# Side-chain changes in a minibinder against a winged helix-turn-helix protein

The target is a winged helix-turn-helix domain-containing protein from Elizabethkingia.

Target sequence: MELEQTIIEILQNKKTKTGGNCGTYAAAMCYDLGISFQEVKPILEKLEAEDKIYYRIGVAGRLIFWK

Starting binder: SPPGPYSLENPRFLARVQRIVRRLAREIVRMIRRRGDTLDARGRRKYRRIARRLVRRAVARIMPAGPGAEYIIEQATDATMLSIYQRLQ

The predicted pose of the binder on its target:
Amino acid sequence: MELEQTIIEILQNKKTKTGGNCGTYAAAMCYDLGISFQEVKPILEKLEAEDKIYYRIGVAGRLIFWK
Amino acid sequence: SPPGPYSLENPRFLARVQRIVRRLAREIVRMIRRRGDTLDARGRRKYRRIARRLVRRAVARIMPAGPGAEYIIEQATDATMLSIYQRLQ
């Protein structure tokens, strides 16, 4: 499975599980996938440019939300 | 108008939740180390369940039950796990 599709599925699953009320920390996603933020960053920038994600500040920093 | 008493936009309430997260992350890190566990995929699932249970107990002391509390519990559990990862680095 391509990395972009894996990231999309993680973000969509978090939306479904939480009713859109809790997002995803990029650092936690990197830890779970065993990848660096440098690998994730361009994908997140692409998804944000496509208006598919947005950001909010949570308890431990910035959270990613699937639209 | 000002945010409600149980909103993360309320700085006093946010600080209370952050203290819970910091305290529980420290406690769970000690637990992981005492047991000699690792945070592979199975370990992360195990300790997330433990973290959620402890977070739920702590949040119940500072706000009423309900949908609002469930959102706080989920966010604080995620924050606790992130803090655990960072402390074990």

All structures and binding effects described here are computed predictions, not measurements.

## 1. Tyr71Gln and Asp78Tyr

Changing the binder by Tyr71Gln and Asp78Tyr greatly reduces predicted binding. In the starting design, binder Tyr71 rests against target Asn21, while binder Asp78 forms a salt bridge with target Lys14 and touches target Tyr25. A neutral tyrosine cannot keep that charge pair, a plausible cost, but the candidate has no reliable placement in which to check. The starting sequence remains the working design.

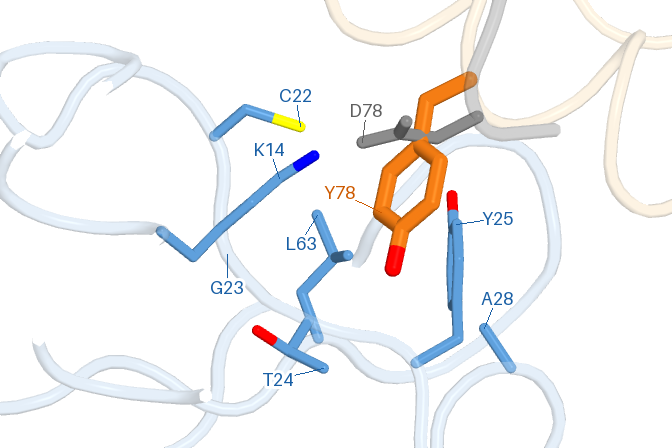
Asp78Tyr, with the old side chain in gray, the new one in orange, and target residues including Lys14 and Tyr25 in blue. Only one of the repeated predictions is pictured each time, with dashes for its possible hydrogen bonds; the text goes by what most predictions agree on, which may be fewer bonds.

## 2. Tyr71Glu and Gln75Leu

With Tyr71Glu and Gln75Leu, the candidate is predicted to bind much worse. Binder Gln75 lies against target Cys22 and Leu63, and leucine removes its polar amide, while glutamate puts a charge at the position facing target Asn21. The modelled arrangement is too uncertain to show which matters more.

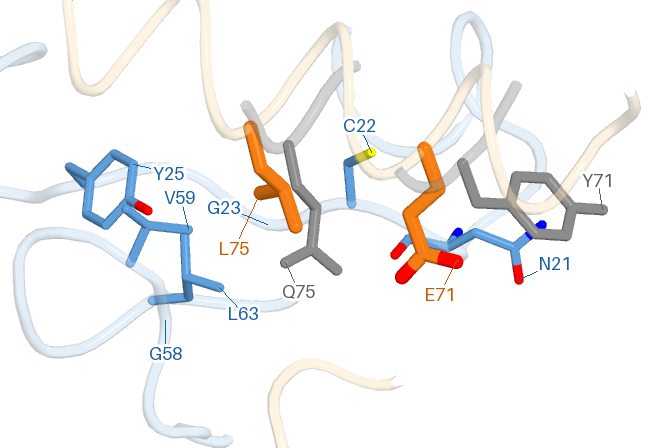
Gln75Leu and Tyr71Glu near target Asn21, Cys22, Val59 and Leu63.

## 3. Arg44His and Glu74Asn

Arg44His and Glu74Asn are predicted to destabilize the complex. Binder Arg44 normally pairs with target Asp32, and binder Glu74 with target Lys14. The histidine makes no lasting contact, and the shorter, neutral asparagine keeps target Cys22 but loses target Lys14 and Thr18. The missing salt bridges are a likely cause, though their effects cannot be separated.

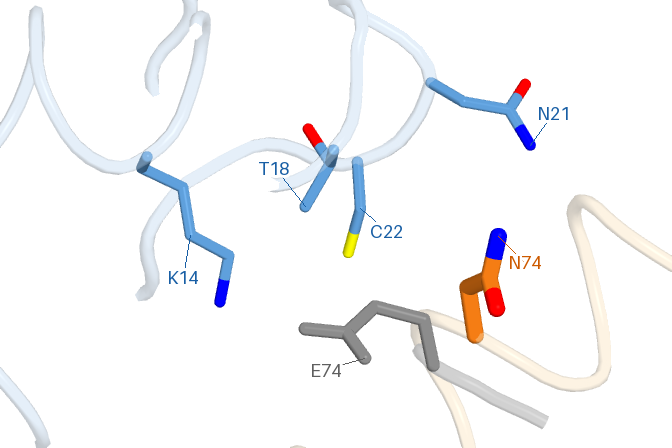
Glu74Asn beside target Lys14, Thr18 and Cys22.

## 4. Arg48Pro and Tyr85Phe

This candidate carries Arg48Pro and Tyr85Phe, and its predicted binding is reduced. Proline removes a positive charge near target Lys14, which might help, but it also tends to disrupt helices and here sits in the binder's second. In the third, Phe85 loses the tyrosine's contact with target Tyr31, and Glu74 loses its salt bridge. Either change could be responsible.

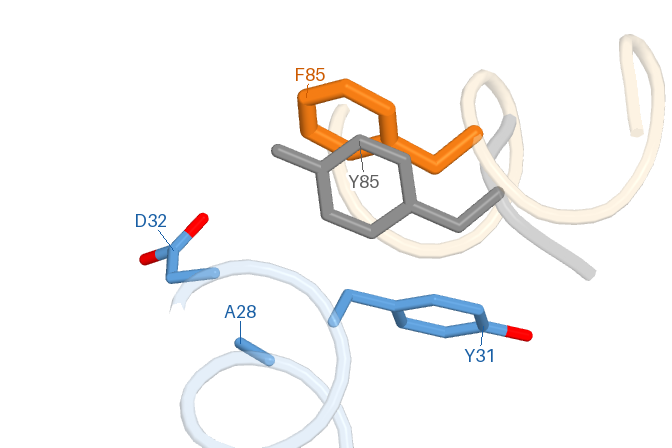
Tyr85Phe with target Ala28, Tyr31 and Asp32.

## 5. Gln18Ile and Leu82Val

Gln18Ile with Leu82Val sharply reduces predicted binding. Binder Gln18 hydrogen-bonds to the backbone of target Val59, whereas isoleucine has no polar side-chain group and only grazes that residue. Binder Leu82 lies against target Tyr25 and Ala27; the shorter valine keeps the first but trades the second for target Ala28 and Ala60. The lost hydrogen bond and altered fit may both contribute.

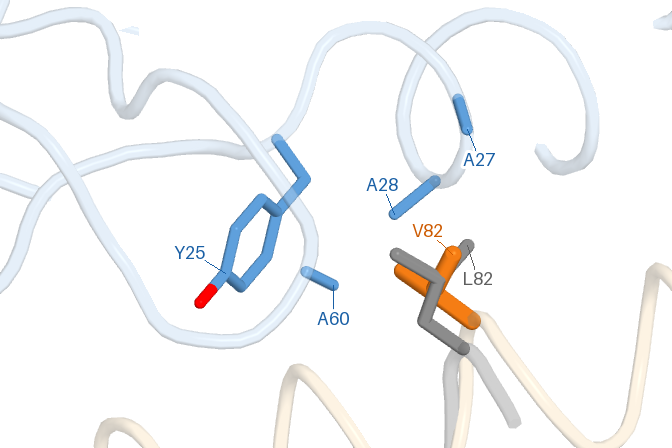
Leu82Val among target Tyr25, Ala27, Ala28 and Ala60.

## 6. Leu82Tyr and Tyr85Trp

Leu82Tyr and Tyr85Trp are predicted to destabilize the complex strongly. Binder Trp85 still meets target Tyr31, but binder Tyr82 leaves target Tyr25 and Ala27 for Ala28 and Ala60. The salt bridges of binder Arg44 and Glu74 also disappear, suggesting that the larger rings shift how the binder sits.

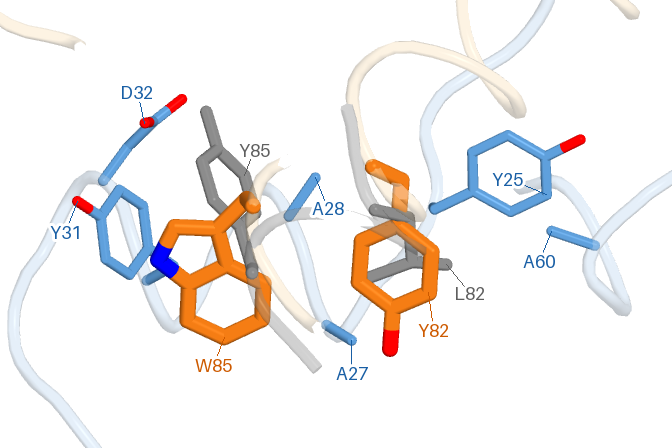
Leu82Tyr and Tyr85Trp near target Tyr25, Ala28, Tyr31 and Ala60.

## 7. Val17Leu and Arg48Pro

The candidate with Val17Leu and Arg48Pro is predicted to bind worse. Binder position 17 touches target Val59 with either side chain. Binder Pro48 makes no steady contact, and Arg44, one helical turn away, loses its salt bridge to target Asp32. Both proline candidates fare poorly, consistent with a disturbed second helix.

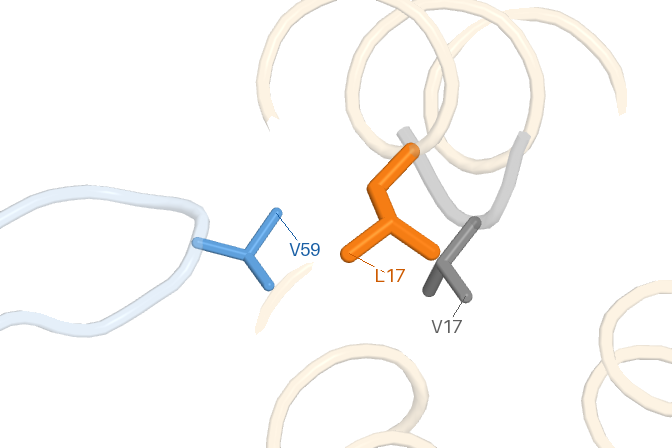
Val17Leu next to target Val59.

## 8. Tyr71Ser and Ala76Met

Tyr71Ser and Ala76Met improve predicted binding. Where the bulky tyrosine leans on target Asn21, the small serine hydrogen-bonds to that residue's backbone. Binder position 76 has no persistent target contact before or after. A better fit against the target loop is a reasonable explanation, although methionine could help indirectly. Both changes enter the working design.

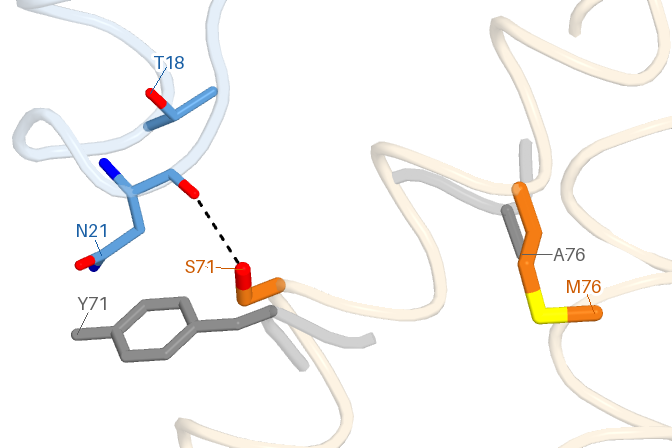
Tyr71Ser and Ala76Met with target Thr18 and Asn21.

## 9. Leu8Met and Gln75Val

After Leu8Met and Gln75Val, predicted binding is greatly reduced. In the working design, binder Leu8 touches target Val59, and binder Gln75 hydrogen-bonds to the same residue's backbone. Valine's side chain cannot make that bond and is less suited to a helix. This remains an inference, since the candidate finds no dependable position on the target.

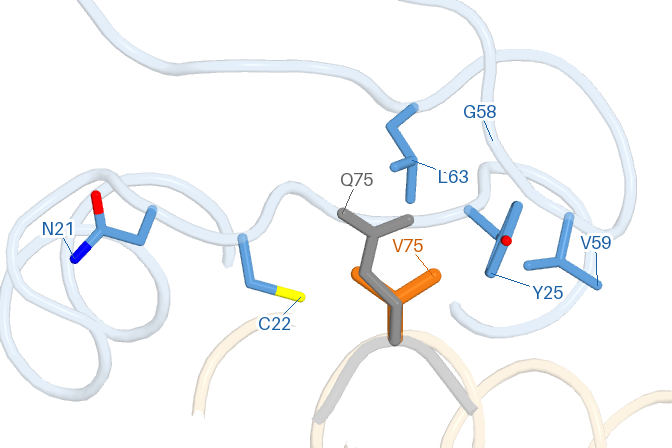
Gln75Val near target Cys22, Val59 and Leu63.

## 10. Leu14Asn and Gln75Trp

Leu14Asn and Gln75Trp give a candidate predicted to bind far worse. Binder Leu14 only brushes target Val59, whereas binder Gln75 bonds to its backbone and fits against target Cys22 and Leu63. Tryptophan may crowd this site, and asparagine may weaken the binder's first helix, but the new contacts cannot be assigned with confidence.

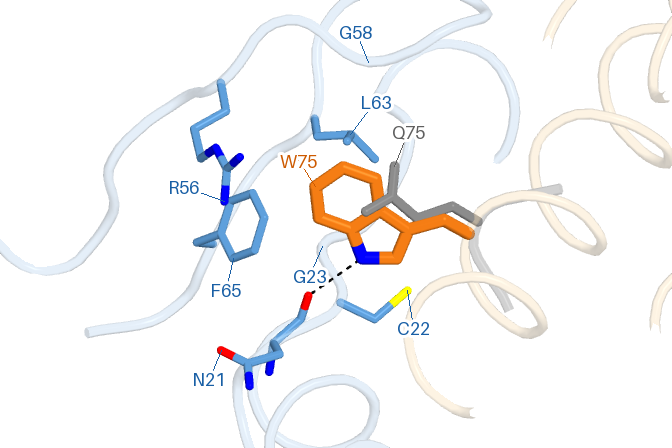
Gln75Trp with target Cys22, Arg56, Leu63 and Phe65.

## 11. Arg44Asp and Leu82Phe

Together, Arg44Asp and Leu82Phe are predicted to destabilize the complex severely. Aspartate replaces the positive partner of target Asp32 with a like charge. Phenylalanine puts a rigid ring where leucine fits against target Tyr25, Ala27 and Ala28. Repulsion and crowding are both plausible, with no trustworthy bound structure to distinguish them.

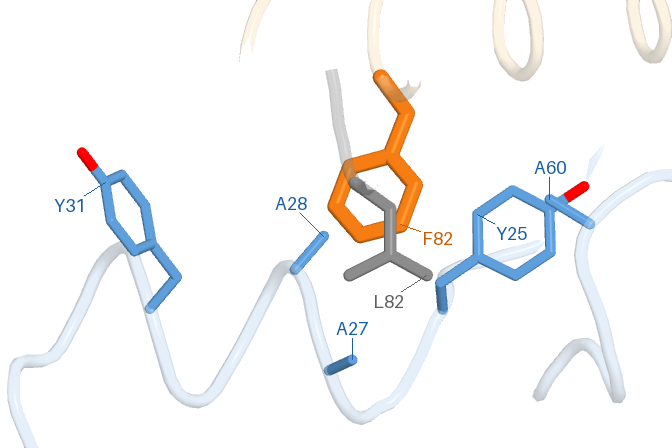
Leu82Phe among target Tyr25, Ala27, Ala28 and Tyr31.

## 12. Ala79Glu and Leu82Trp

Ala79Glu and Leu82Trp reduce predicted binding by a wide margin. The small binder Ala79 sits against target Val59, a nonpolar neighbor that probably suits a carboxylate poorly. Tryptophan also needs much more room than leucine. Where either new side chain would lie is unresolved.

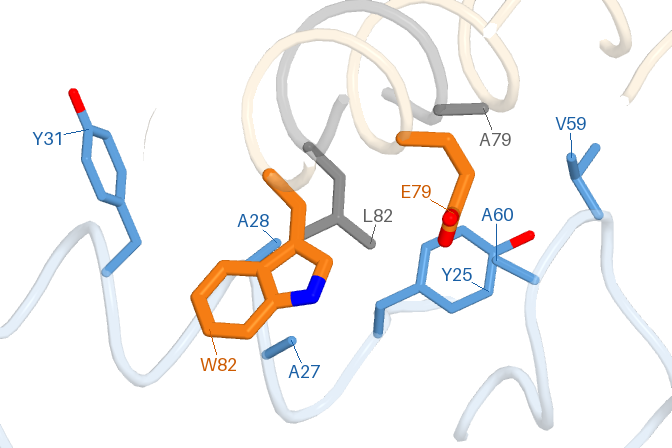
Ala79Glu and Leu82Trp near target Tyr25, Ala27 and Val59.

## 13. Tyr85Trp and Gln89Ile

With Tyr85Trp and Gln89Ile, predicted binding is reduced. Both original residues touch target Tyr31, and binder Gln89 also hydrogen-bonds to it. Tryptophan keeps its contact, while isoleucine loses hold of the target. The cost could come from the larger ring or from the loss at the binder's end.

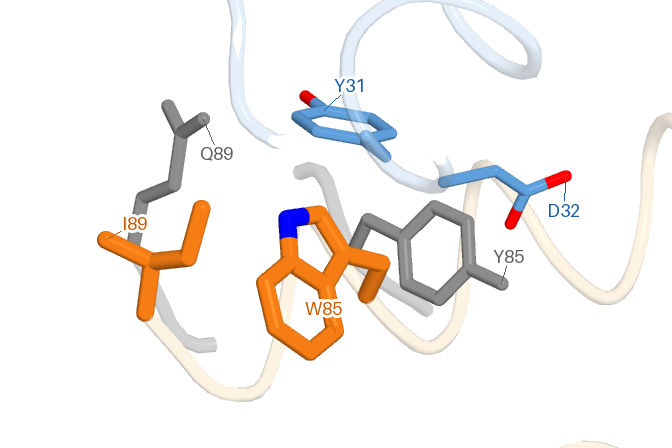
Tyr85Trp and Gln89Ile beside target Tyr31 and Asp32.

## 14. Val17Leu and Gln75Asp

Val17Leu and Gln75Asp are predicted to stabilize the complex greatly. Binder Asp75 gives up glutamine's contacts with target Cys22 and Leu63 and settles against target Gly58 and Val59. It keeps the hydrogen bond to the latter's backbone and adds one to target Tyr25. Binder Leu17 still touches target Val59, and binder Leu8 now reaches target Gly58.

A short carboxylate seems well placed to accept both hydrogen bonds. Leu17 may contribute too, since its earlier pairing with proline could have hidden a benefit. Both changes join the working design.

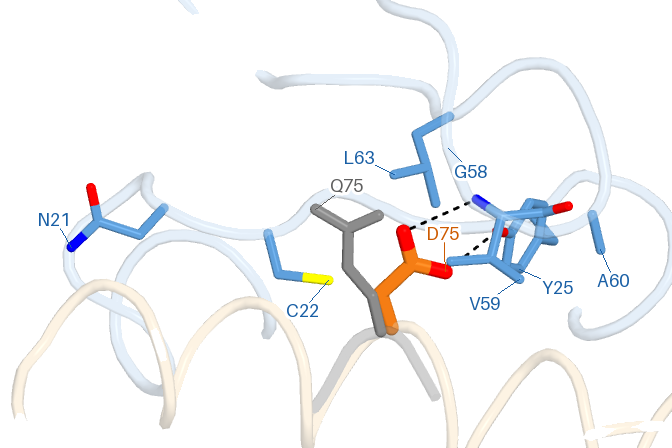
Gln75Asp with target Tyr25, Gly58 and Val59.

## 15. Arg44Trp and Asp75Ile

The Arg44Trp and Asp75Ile candidate is predicted to bind much worse. Tryptophan forfeits the salt bridge to target Asp32. Isoleucine touches target Cys22, Val59 and Leu63, and its backbone hydrogen-bonds to target Tyr25, but the bond to the target Val59 backbone is gone. Binder Ser71 also loses its bond to target Asn21. Nonpolar contact apparently does not make up for these polar interactions.

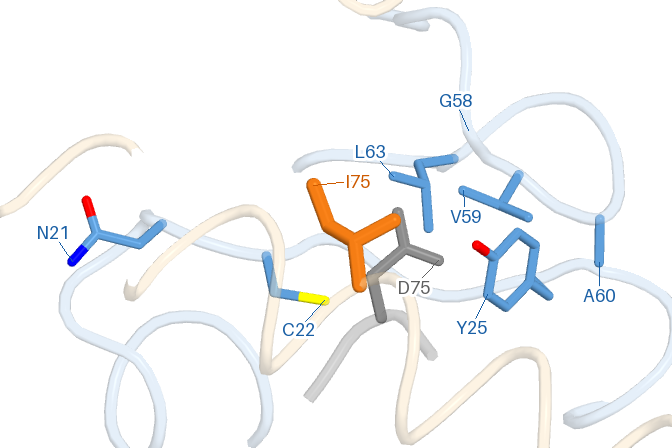
Asp75Ile near target Cys22, Tyr25, Val59 and Leu63.

## 16. Val21Ala and Gln89Arg

Val21Ala and Gln89Arg leave predicted binding essentially unchanged. The binder loses a marginal contact with target Val59 and a hydrogen bond to target Tyr31, while its Gln18 and Met76 gain packing against target Val59. The lost interactions seem dispensable or compensated, which cautions against blaming position 89 alone for candidate 13. Neither change is kept.

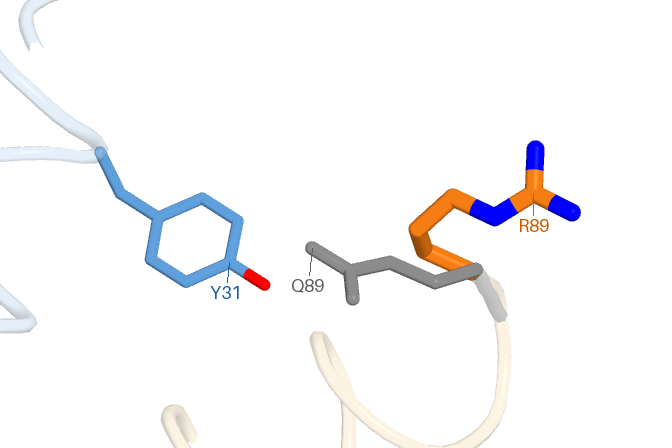
Gln89Arg beside target Tyr31.

## 17. Ser1Gly and Gln86Arg

With Ser1Gly and Gln86Arg, the candidate is predicted to bind about as well as the working design. Binder position 1 has no stable target contact in either form, and position 86 only skims target Tyr31. Such peripheral positions probably contribute little, and the changes are not carried forward.

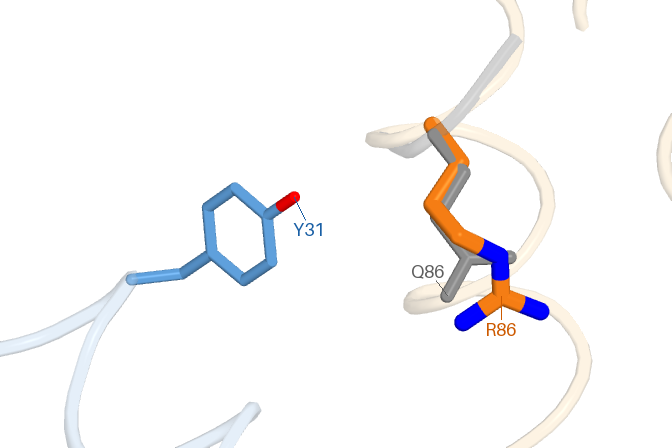
Gln86Arg near target Tyr31.

## 18. Leu54Lys and Ser71Ala

After Leu54Lys and Ser71Ala, predicted binding is about the same. Neither residue at binder position 54 engages the target steadily. Binder Ala71 still touches target Asn21 but lacks serine's hydrogen bond. Small size may therefore matter more here than the hydroxyl. The working design retains Leu54 and Ser71.

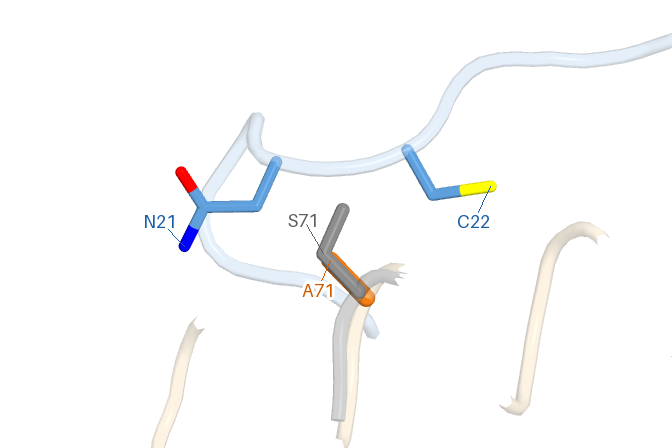
Ser71Ala with target Asn21 and Cys22.

## 19. Asp78Lys and Tyr85Phe

Asp78Lys and Tyr85Phe strongly reduce predicted binding. Binder Lys78 turns a salt bridge with target Lys14 into a meeting of positive charges. It gains a hydrogen bond to the backbone of target Gly23, but binder Arg44 loses its salt bridge and binder Ser71 its hydrogen bond. Since binder Phe85 still contacts target Tyr31, the charge reversal is the likelier cause, though it is not tested alone. Both changes are dropped.

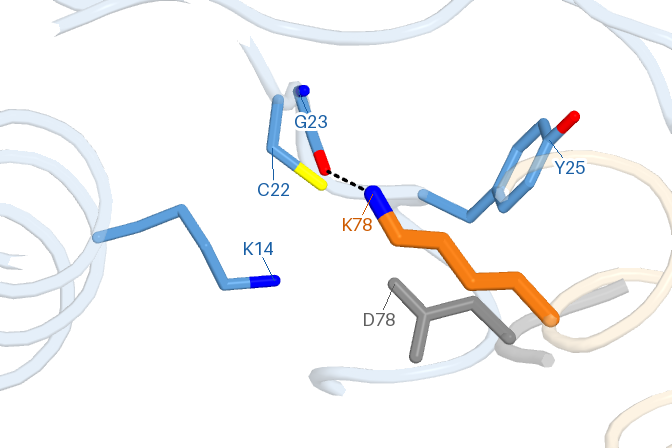
Asp78Lys with target Lys14, Cys22, Gly23 and Tyr25.

## The final design and what the predictions favor

The best design overall is candidate 14, which carries Val17Leu, Tyr71Ser, Gln75Asp and Ala76Met. It is predicted to bind far better than the start, with a confidently modelled interface.

Final binder: SPPGPYSLENPRFLARLQRIVRRLAREIVRMIRRRGDTLDARGRRKYRRIARRLVRRAVARIMPAGPGAESIIEDMTDATMLSIYQRLQ

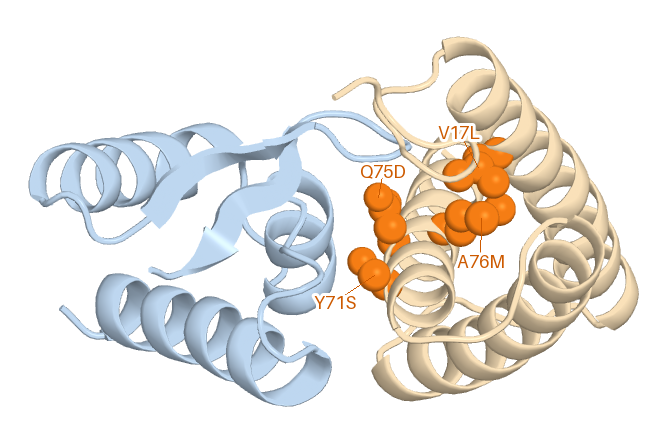
The final complex, with the target in pale blue, the binder in pale orange, and side chains that differ from the start as orange spheres.

Because the changes come in pairs, preferences at single positions are inferences. The binder's third helix carries most of the interface. There, the predictions favor aspartate at 75, hydrogen-bonded to target Tyr25 and the backbone of target Val59, and acidic residues at 74 and 78 facing target Lys14. They also favor a small residue at 71 beside target Asn21, alanine at 79 against target Val59, leucine at 82 against target Tyr25, Ala27 and Ala28, and tyrosine at 85 against target Tyr31.

Elsewhere, the favored binder surrounds target Val59 with leucines at 8, 14 and 17, bonds to its backbone through Gln18, and pairs Arg44 with target Asp32. Binder positions 1, 21, 54, 86 and 89 appear to tolerate some variation.

On the binder, the predictions argue against hydrophobic residues at 75, aromatic rings or valine at 82, tryptophan at 85, proline in the second helix, and removing or reversing the charges at 44, 74 and 78.